Scientist: The surface this nanobody covers is mostly beta strand, with exposed tryptophans and aliphatic side chains flanked by charged residues. It belongs to a cold shock CspA family protein from Nocardia puris.

The target sequence is: MQAEHTLTPDTEERCGVVVWFNAETGWGIVEDGDLRAIVRRDGLDLTRLRRGTTLQTGQRIAFRVRLRGSDFEAHAVADPDRRQSE

The starting nanobody is: EVQLVESGGGVVQPGGSLRLSCAASGSIFNIQAMAWYRQAPGKQRELVALILSGGGTRSADSVKGRFTISRVNAKDTVYLQMNSLRPEDTALYYCYMDQLGESGLSFYWGQGTLVTVSS

Structure prediction before any mutation:
Amino acid sequence: MQAEHTLTPDTEERCGVVVWFNAETGWGIVEDGDLRAIVRRDGLDLTRLRRGTTLQTGQRIAFRVRLRGSDFEAHAVADPDRRQSE
Amino acid sequence: EVQLVESGGGVVQPGGSLRLSCAASGSIFNIQAMAWYRQAPGKQRELVALILSGGGTRSADSVKGRFTISRVNAKDTVYLQMNSLRPEDTALYYCYMDQLGESGLSFYWGQGTLVTVSS
Repeated sequence: MQAEHTLTPDTEERCGVVVWFNAETGWGIVEDGDLRAIVRRDGLDLTRLRRGTTLQTGQRIAFRVRLRGSDFEAHAVADPDRRQSE
Repeated sequence: EVQLVESGGGVVQPGGSLRLSCAASGSIFNIQAMAWYRQAPGKQRELVALILSGGGTRSADSVKGRFTISRVNAKDTVYLQMNSLRPEDTALYYCYMDQLGESGLSFYWGQGTLVTVSS
């Protein structure tokens, strides 16, 4: 398995779900299938999130992933694209 | 290094109740969250309920008001109280835990306990 040989983590937008986000500490976990990534407040795209500065368990999101140490980190976290279903 | 063991599943009639338990053992030091997930045959595994280390809880919309997650402070044990059960709640229920160590995030799954709600 070539898990460390990811071609374009910053160019691949994924859809997933918030596992949890602790607004007091400013971080949490998001998932896309088997992928789990740490999300921090500075990884939120506040121009594209209806809820502003926090996330809720079960919330659907779009995000990109990068490797930070041994953990995946989510960034550019936003509401999923819903322009087609308005 | 961490083992999660679920119990309490079984067969129940619609409208009935069950209480699931999950005991964590092993190298436990900095739990961030514990949760219950479920998976019905042919479907994706989904989050059902979650409890944060500080005590805050969250539930999926499909079970809100019917299922309650709780944790005993002196134990590494989490419970899922399931009330007003419906046939669509039939699934294998998995315990989940994540914790933060110096080497980063670790997460663990139990083997699952089966809940069958017979119509």

Colleague: The structures and binding changes here are all computational predictions, not observations. Numbering runs sequentially along each chain, without an antibody scheme, and every mutation is in the binder.

Scientist: The first step is Y96F/L100D/L105Y, in CDR3. Y96 rests against target R36, L100 against target W27, and L105 against target I29 and I38. Does the variant hold on as well as before?

Colleague: No, it is predicted to hold on less well, so the start remains the running best. No reliable pose emerges. Aspartate may suit a tryptophan face poorly, but the three effects can't be separated.

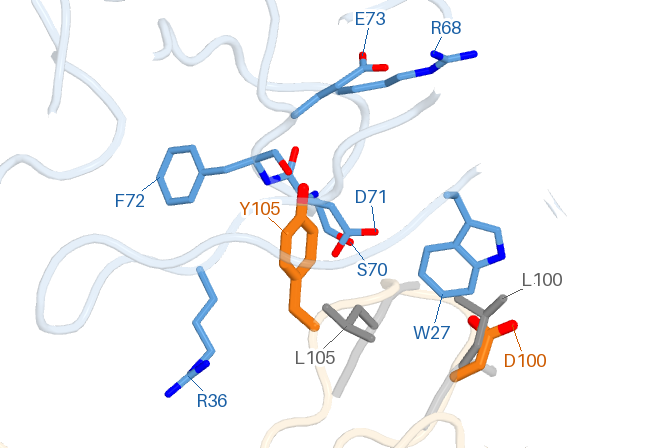
L105Y and L100D overlaid on the earlier pose near target W27, R36 and D71, with old side chains gray, new ones orange and target residues blue. The close-ups each come from a single predicted structure, whose polar contacts are dashed; the description keeps to bonds found in a majority of the models.

Scientist: In G54N/G56S/L105M, neither CDR2 glycine has a steady contact, while L105 touches target I29 and I38. Is it affinity-enhancing, affinity-reducing or neutral?

Colleague: Strongly affinity-enhancing in the prediction, and all three mutations enter the running best. M105 keeps both isoleucine contacts, reaches target W27 and makes a backbone hydrogen bond to target D71. N54 grazes target N22, and S56 finds no steady partner. Flexible methionine plausibly fits this hydrophobic patch better than branched leucine, though no single mutation can take the credit.

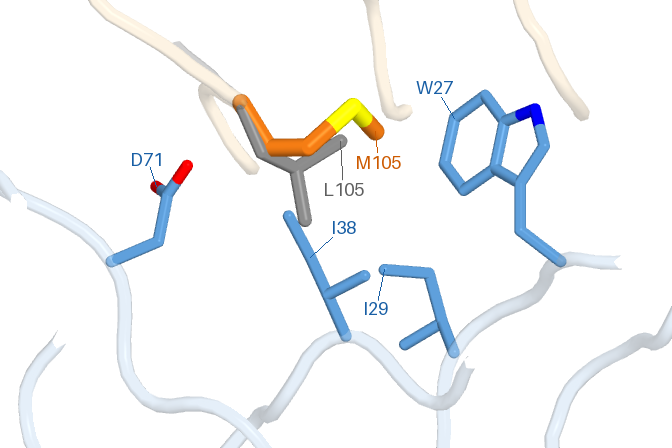
L105M with target W27, I29, I38 and D71.

Scientist: Q99M/M105P/F107Q replaces that methionine, along with Q99, which has no steady contact, and F107, which lies against target I29 and R36. In what direction, if any, would binding move?

Colleague: Sharply downward, by prediction, and the variant has no dependable pose. Proline restricts the backbone and lacks methionine's reach, while glutamine removes an aromatic surface. Either could unsettle CDR3.

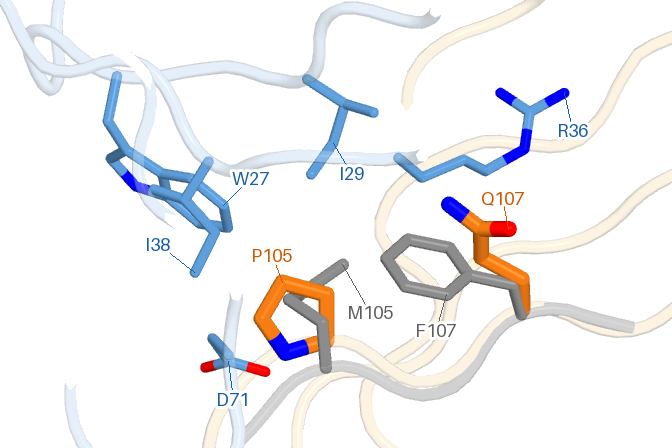
M105P and F107Q on the earlier pose, with target W27, I29, R36, I38 and D71.

Scientist: R58, in CDR2, touches target T57. Tell me if R58N compromises binding.

Colleague: No, predicted binding is intact, but with no clear gain the running best keeps R58. Asparagine also touches target T57, suggesting that this contact needs neither arginine's length nor its charge.

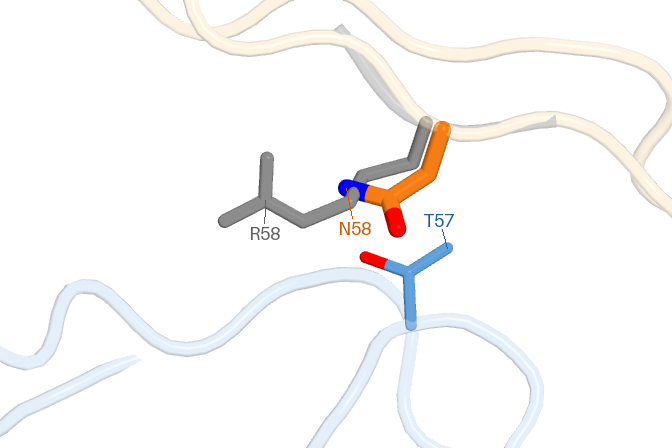
R58N beside target T57.

Scientist: F107V changes only the CDR3 ring lying on target I29 and R36. Is that a stronger binder than the running best, or a weaker one?

Colleague: A much weaker one is predicted, with no clear placement on the target. Valine is probably too short to cover both the isoleucine and the arginine, so F107 stays.

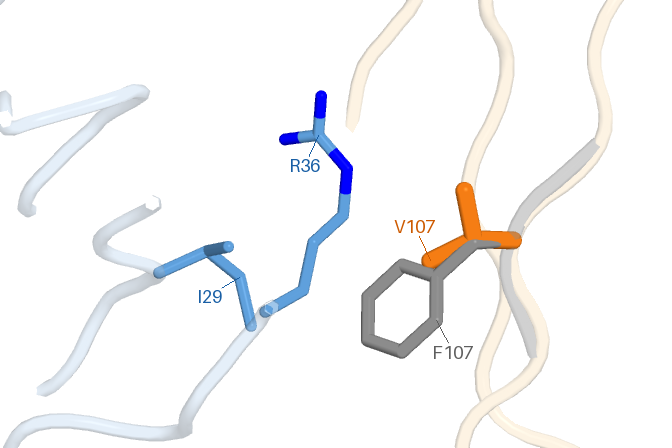
F107V on the earlier pose, with target I29 and R36.

Scientist: L100, also in CDR3, leans on target W27. Would L100R bind better or worse than the running best?

Colleague: Better, as computed, and it becomes the running best. R100 still lies against target W27, but also sits near the like charge of target R40. Arginine can pair favorably with an aromatic ring, which might outweigh the repulsion, though the contacts alone don't explain the gain.

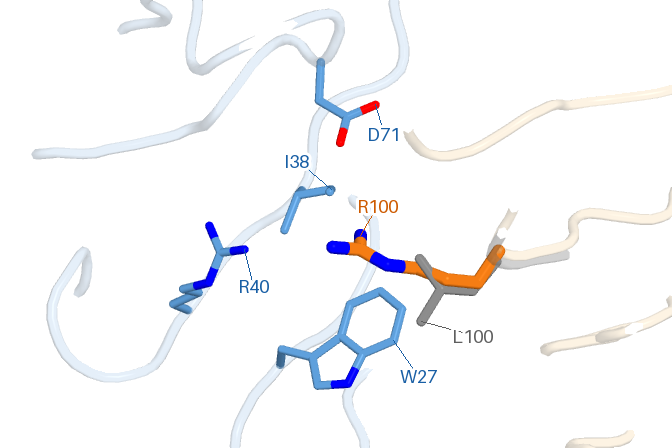
L100R with target W27, I38, R40 and D71.

Scientist: Q32, in CDR1, touches target W20 and W27. Does Q32T hold on as well as before?

Colleague: No, its expected hold is far weaker, and its pose is uncertain. Short, branched threonine probably can't span the two tryptophans as glutamine does.

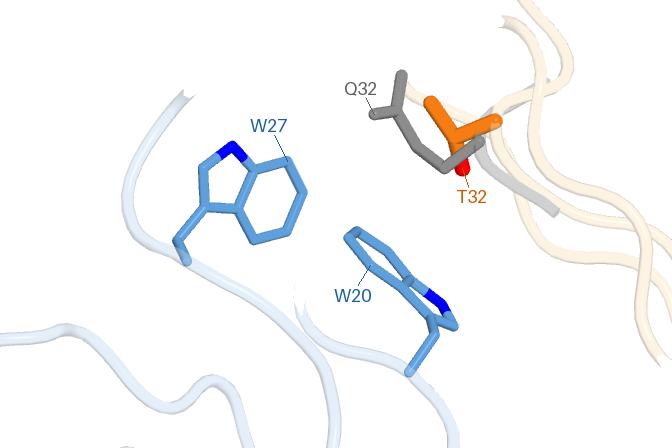
Q32T on the earlier pose, with target W20 and W27.

Scientist: Take D98E/S106G/Y108W, in CDR3. D98 hydrogen-bonds to target W20 and sits against it, while S106 and Y108 have no lasting target contact. How would you classify its effect on affinity?

Colleague: Strongly affinity-reducing in the model, with no trustworthy pose. A longer acid could misplace the hydrogen bond, although the other mutations might also alter the loop.

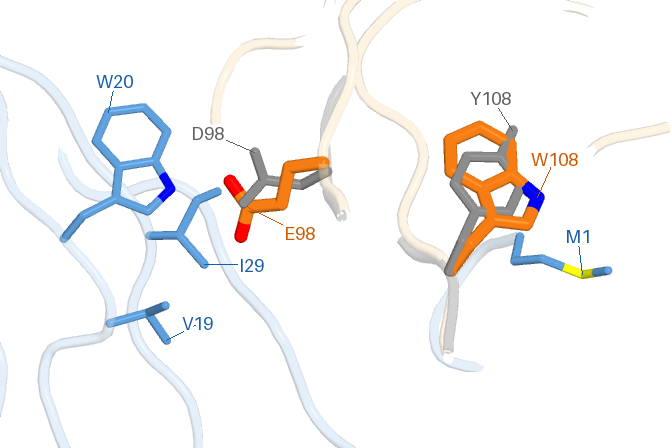
D98E and Y108W on the earlier pose, with target V19, W20 and I29.

Scientist: L50F/L52Y/S106G pairs that serine mutation with two in CDR2. L50 touches target V19 and W20, and L52 touches the same tryptophan. Which way, if any, would binding move?

Colleague: Steeply downward, the prediction says, leaving the new contacts unresolved. Two aromatic rings may crowd the space around target W20, and glycine may loosen CDR3.

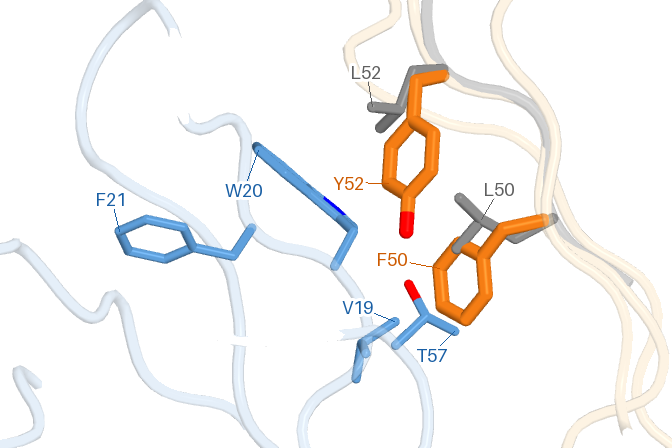
L52Y and L50F on the earlier pose, with target V19, W20, F21 and T57.

Scientist: R58N/D98W/Y108L alters the contact with target T57, the hydrogen bond to target W20 and a tyrosine with no steady partner. Does it compromise binding?

Colleague: Yes, modelled binding is badly compromised, and no convincing pose appears. Since R58N alone is about neutral, suspicion falls on the others, especially D98W, which swaps a small hydrogen-bond acceptor for a bulky ring.

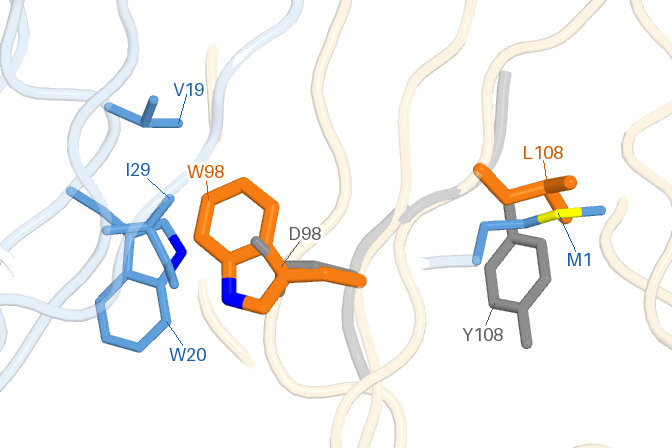
D98W and Y108L on the earlier pose, with target V19, W20 and I29.

Scientist: L52K replaces a CDR2 leucine resting on target W20. Which describes it better, stronger than the running best or weaker?

Colleague: Far weaker in the prediction, without a settled pose. A likely cost is putting a charge where a compact hydrophobic group covers the ring.

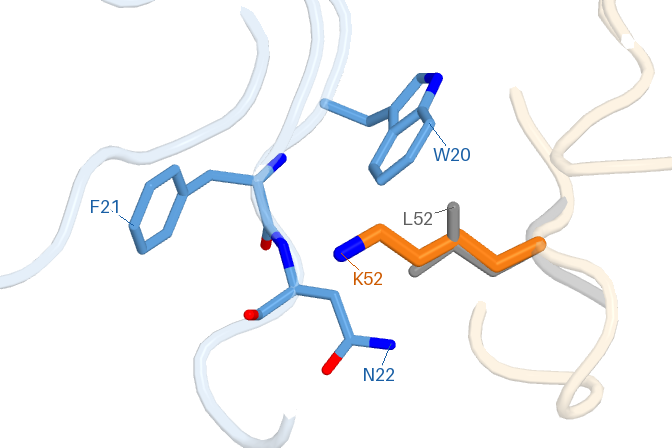
L52K on the earlier pose, with target W20, F21 and N22.

Scientist: F107L puts leucine in place of the phenylalanine touching target I29 and R36. Would it bind better or worse than the running best?

Colleague: Much worse, as modelled, and its contacts can't be assigned reliably. Taken with valine, this suggests that hydrophobicity isn't enough, and that the broad, flat ring matters against the target's arginine.

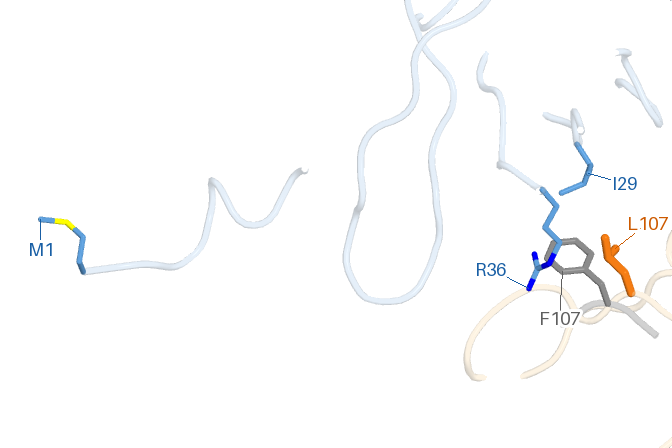
F107L with target M1, I29 and R36.

Scientist: Q32D/R100L/M105P changes three residues touching target W27. Q32 also meets target W20, and M105 meets target I29, I38 and D71. Does the variant hold on as well?

Colleague: No, it is expected to hold on far less well, and its placement is unclear. It undoes the favorable L100R, shortens residue 32 and puts proline into CDR3, so several losses may add up.

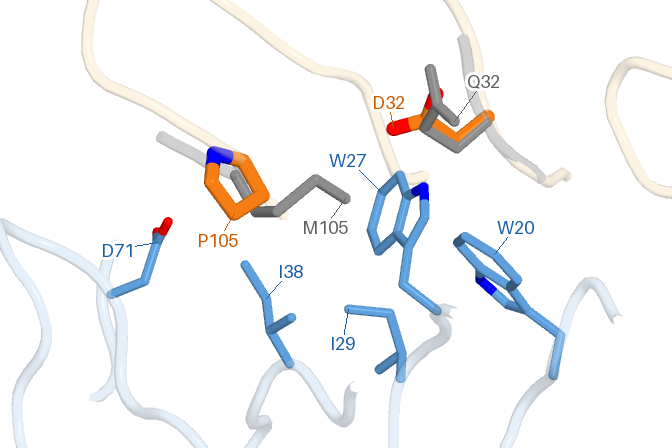
M105P and Q32D on the earlier pose, with target W20, W27, I29, I38 and D71.

Scientist: L52P returns to the leucine on target W20. Is it affinity-enhancing, affinity-reducing or neutral?

Colleague: Heavily affinity-reducing, by computation, with no pose to rely on. Proline is nonpolar, but it may distort the CDR2 backbone and, like lysine, fail to reproduce leucine's fit against the ring.

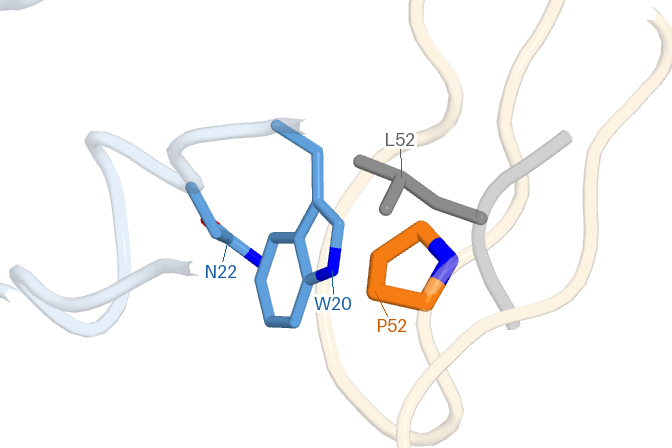
L52P with target W20 and N22.

Scientist: D98E, by itself, lengthens the acid that hydrogen-bonds to target W20. In what direction, if any, does binding move?

Colleague: Far downward in the model, and the pose is undetermined. The charge is unchanged, so the position of the carboxylate probably matters. One extra methylene appears to be too much.

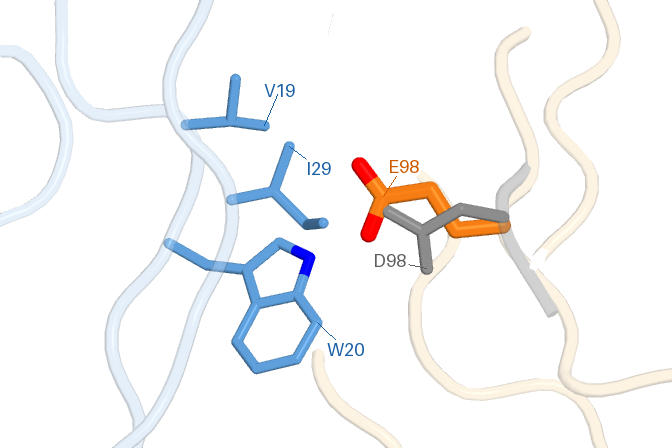
D98E on the earlier pose, with target V19, W20 and I29.

Scientist: D98M makes that same partner of target W20 hydrophobic. Tell me if it compromises binding.

Colleague: Yes, severely, according to the prediction, which gives no firm pose. Methionine can lie against tryptophan but is a poor hydrogen-bond acceptor. Together with glutamate, it points to a need for a short, precisely placed acceptor.

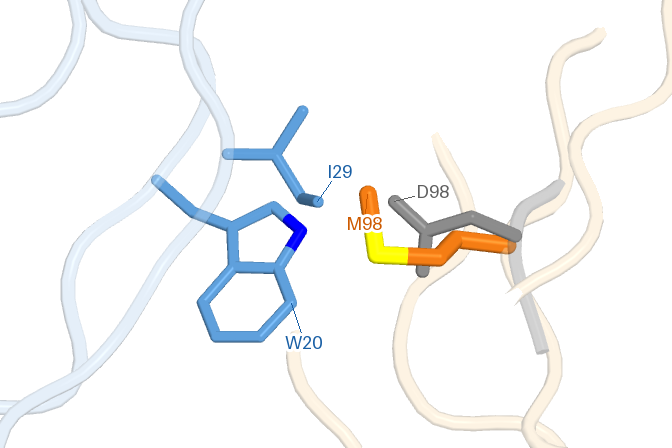
D98M on the earlier pose, with target W20 and I29.

Scientist: In A33T/L52I/Y96V, A33 of CDR1 and L52 both touch target W20, while Y96 touches target R36. Is this a stronger or weaker binder than the running best?

Colleague: A much weaker one is predicted, with no well-defined pose. Branching near the backbone could crowd target W20, and valine offers target R36 less surface than tyrosine. Their separate effects are unknown.

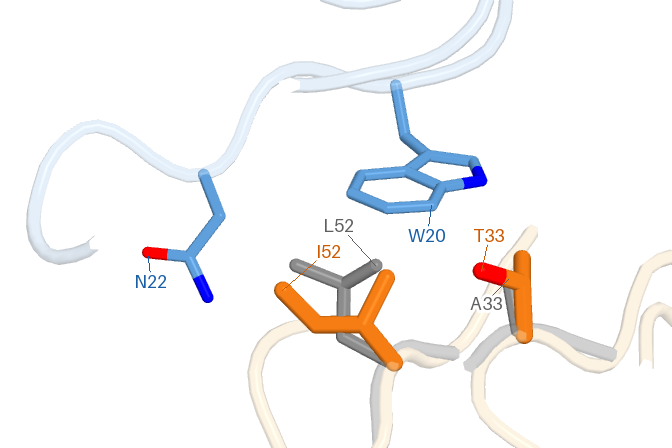
A33T and L52I on the earlier pose, with target W20 and N22.

Scientist: Which design is best overall?

Colleague: The one carrying G54N/G56S/L100R/L105M. It is predicted to bind far better than the start, with moderate confidence in its interface.

Its sequence is: EVQLVESGGGVVQPGGSLRLSCAASGSIFNIQAMAWYRQAPGKQRELVALILSNGSTRSADSVKGRFTISRVNAKDTVYLQMNSLRPEDTALYYCYMDQRGESGMSFYWGQGTLVTVSS

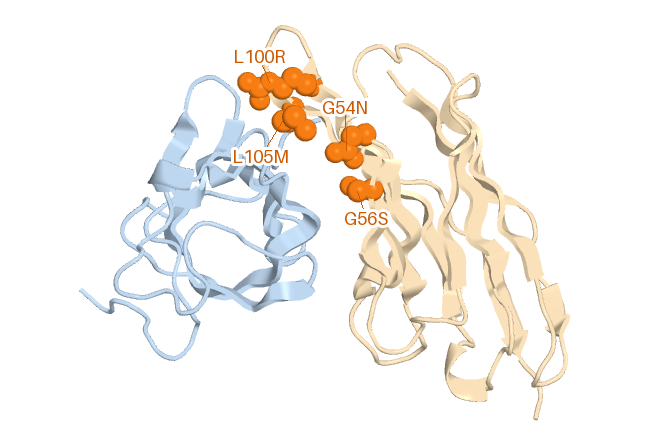
The final complex, with the target pale blue, the binder pale orange and side chains that differ from the start as orange spheres.

Scientist: What does this target want from a binder?

Colleague: The predictions favor a close fit around target W20 and W27 and an aromatic cover over target I29 and R36. Single mutations give the clearest support for binder Q32 spanning the tryptophans, L52 as a hydrophobic neighbor, D98 as a short hydrogen-bond acceptor and F107 as a flat ring. Arginine is favored over leucine at binder position 100. Methionine is favored at 105 in company with N54 and S56, while position 58 accepts arginine or asparagine.

The modelled framework contributes too, though no step tests it: binder Y37 hydrogen-bonds to target E31, binder R45 forms a salt bridge with target D34, and binder W109 lies against target R36.

The predictions disfavor threonine at binder position 32, lysine or proline at 52, longer side chains at 98 and aliphatic replacements at 107. Proline at 105 and aromatics at 50 and 52 look unfavorable too, but only appear in combinations. Even conservative mutations such as D98E and F107L carry a large predicted cost on this surface.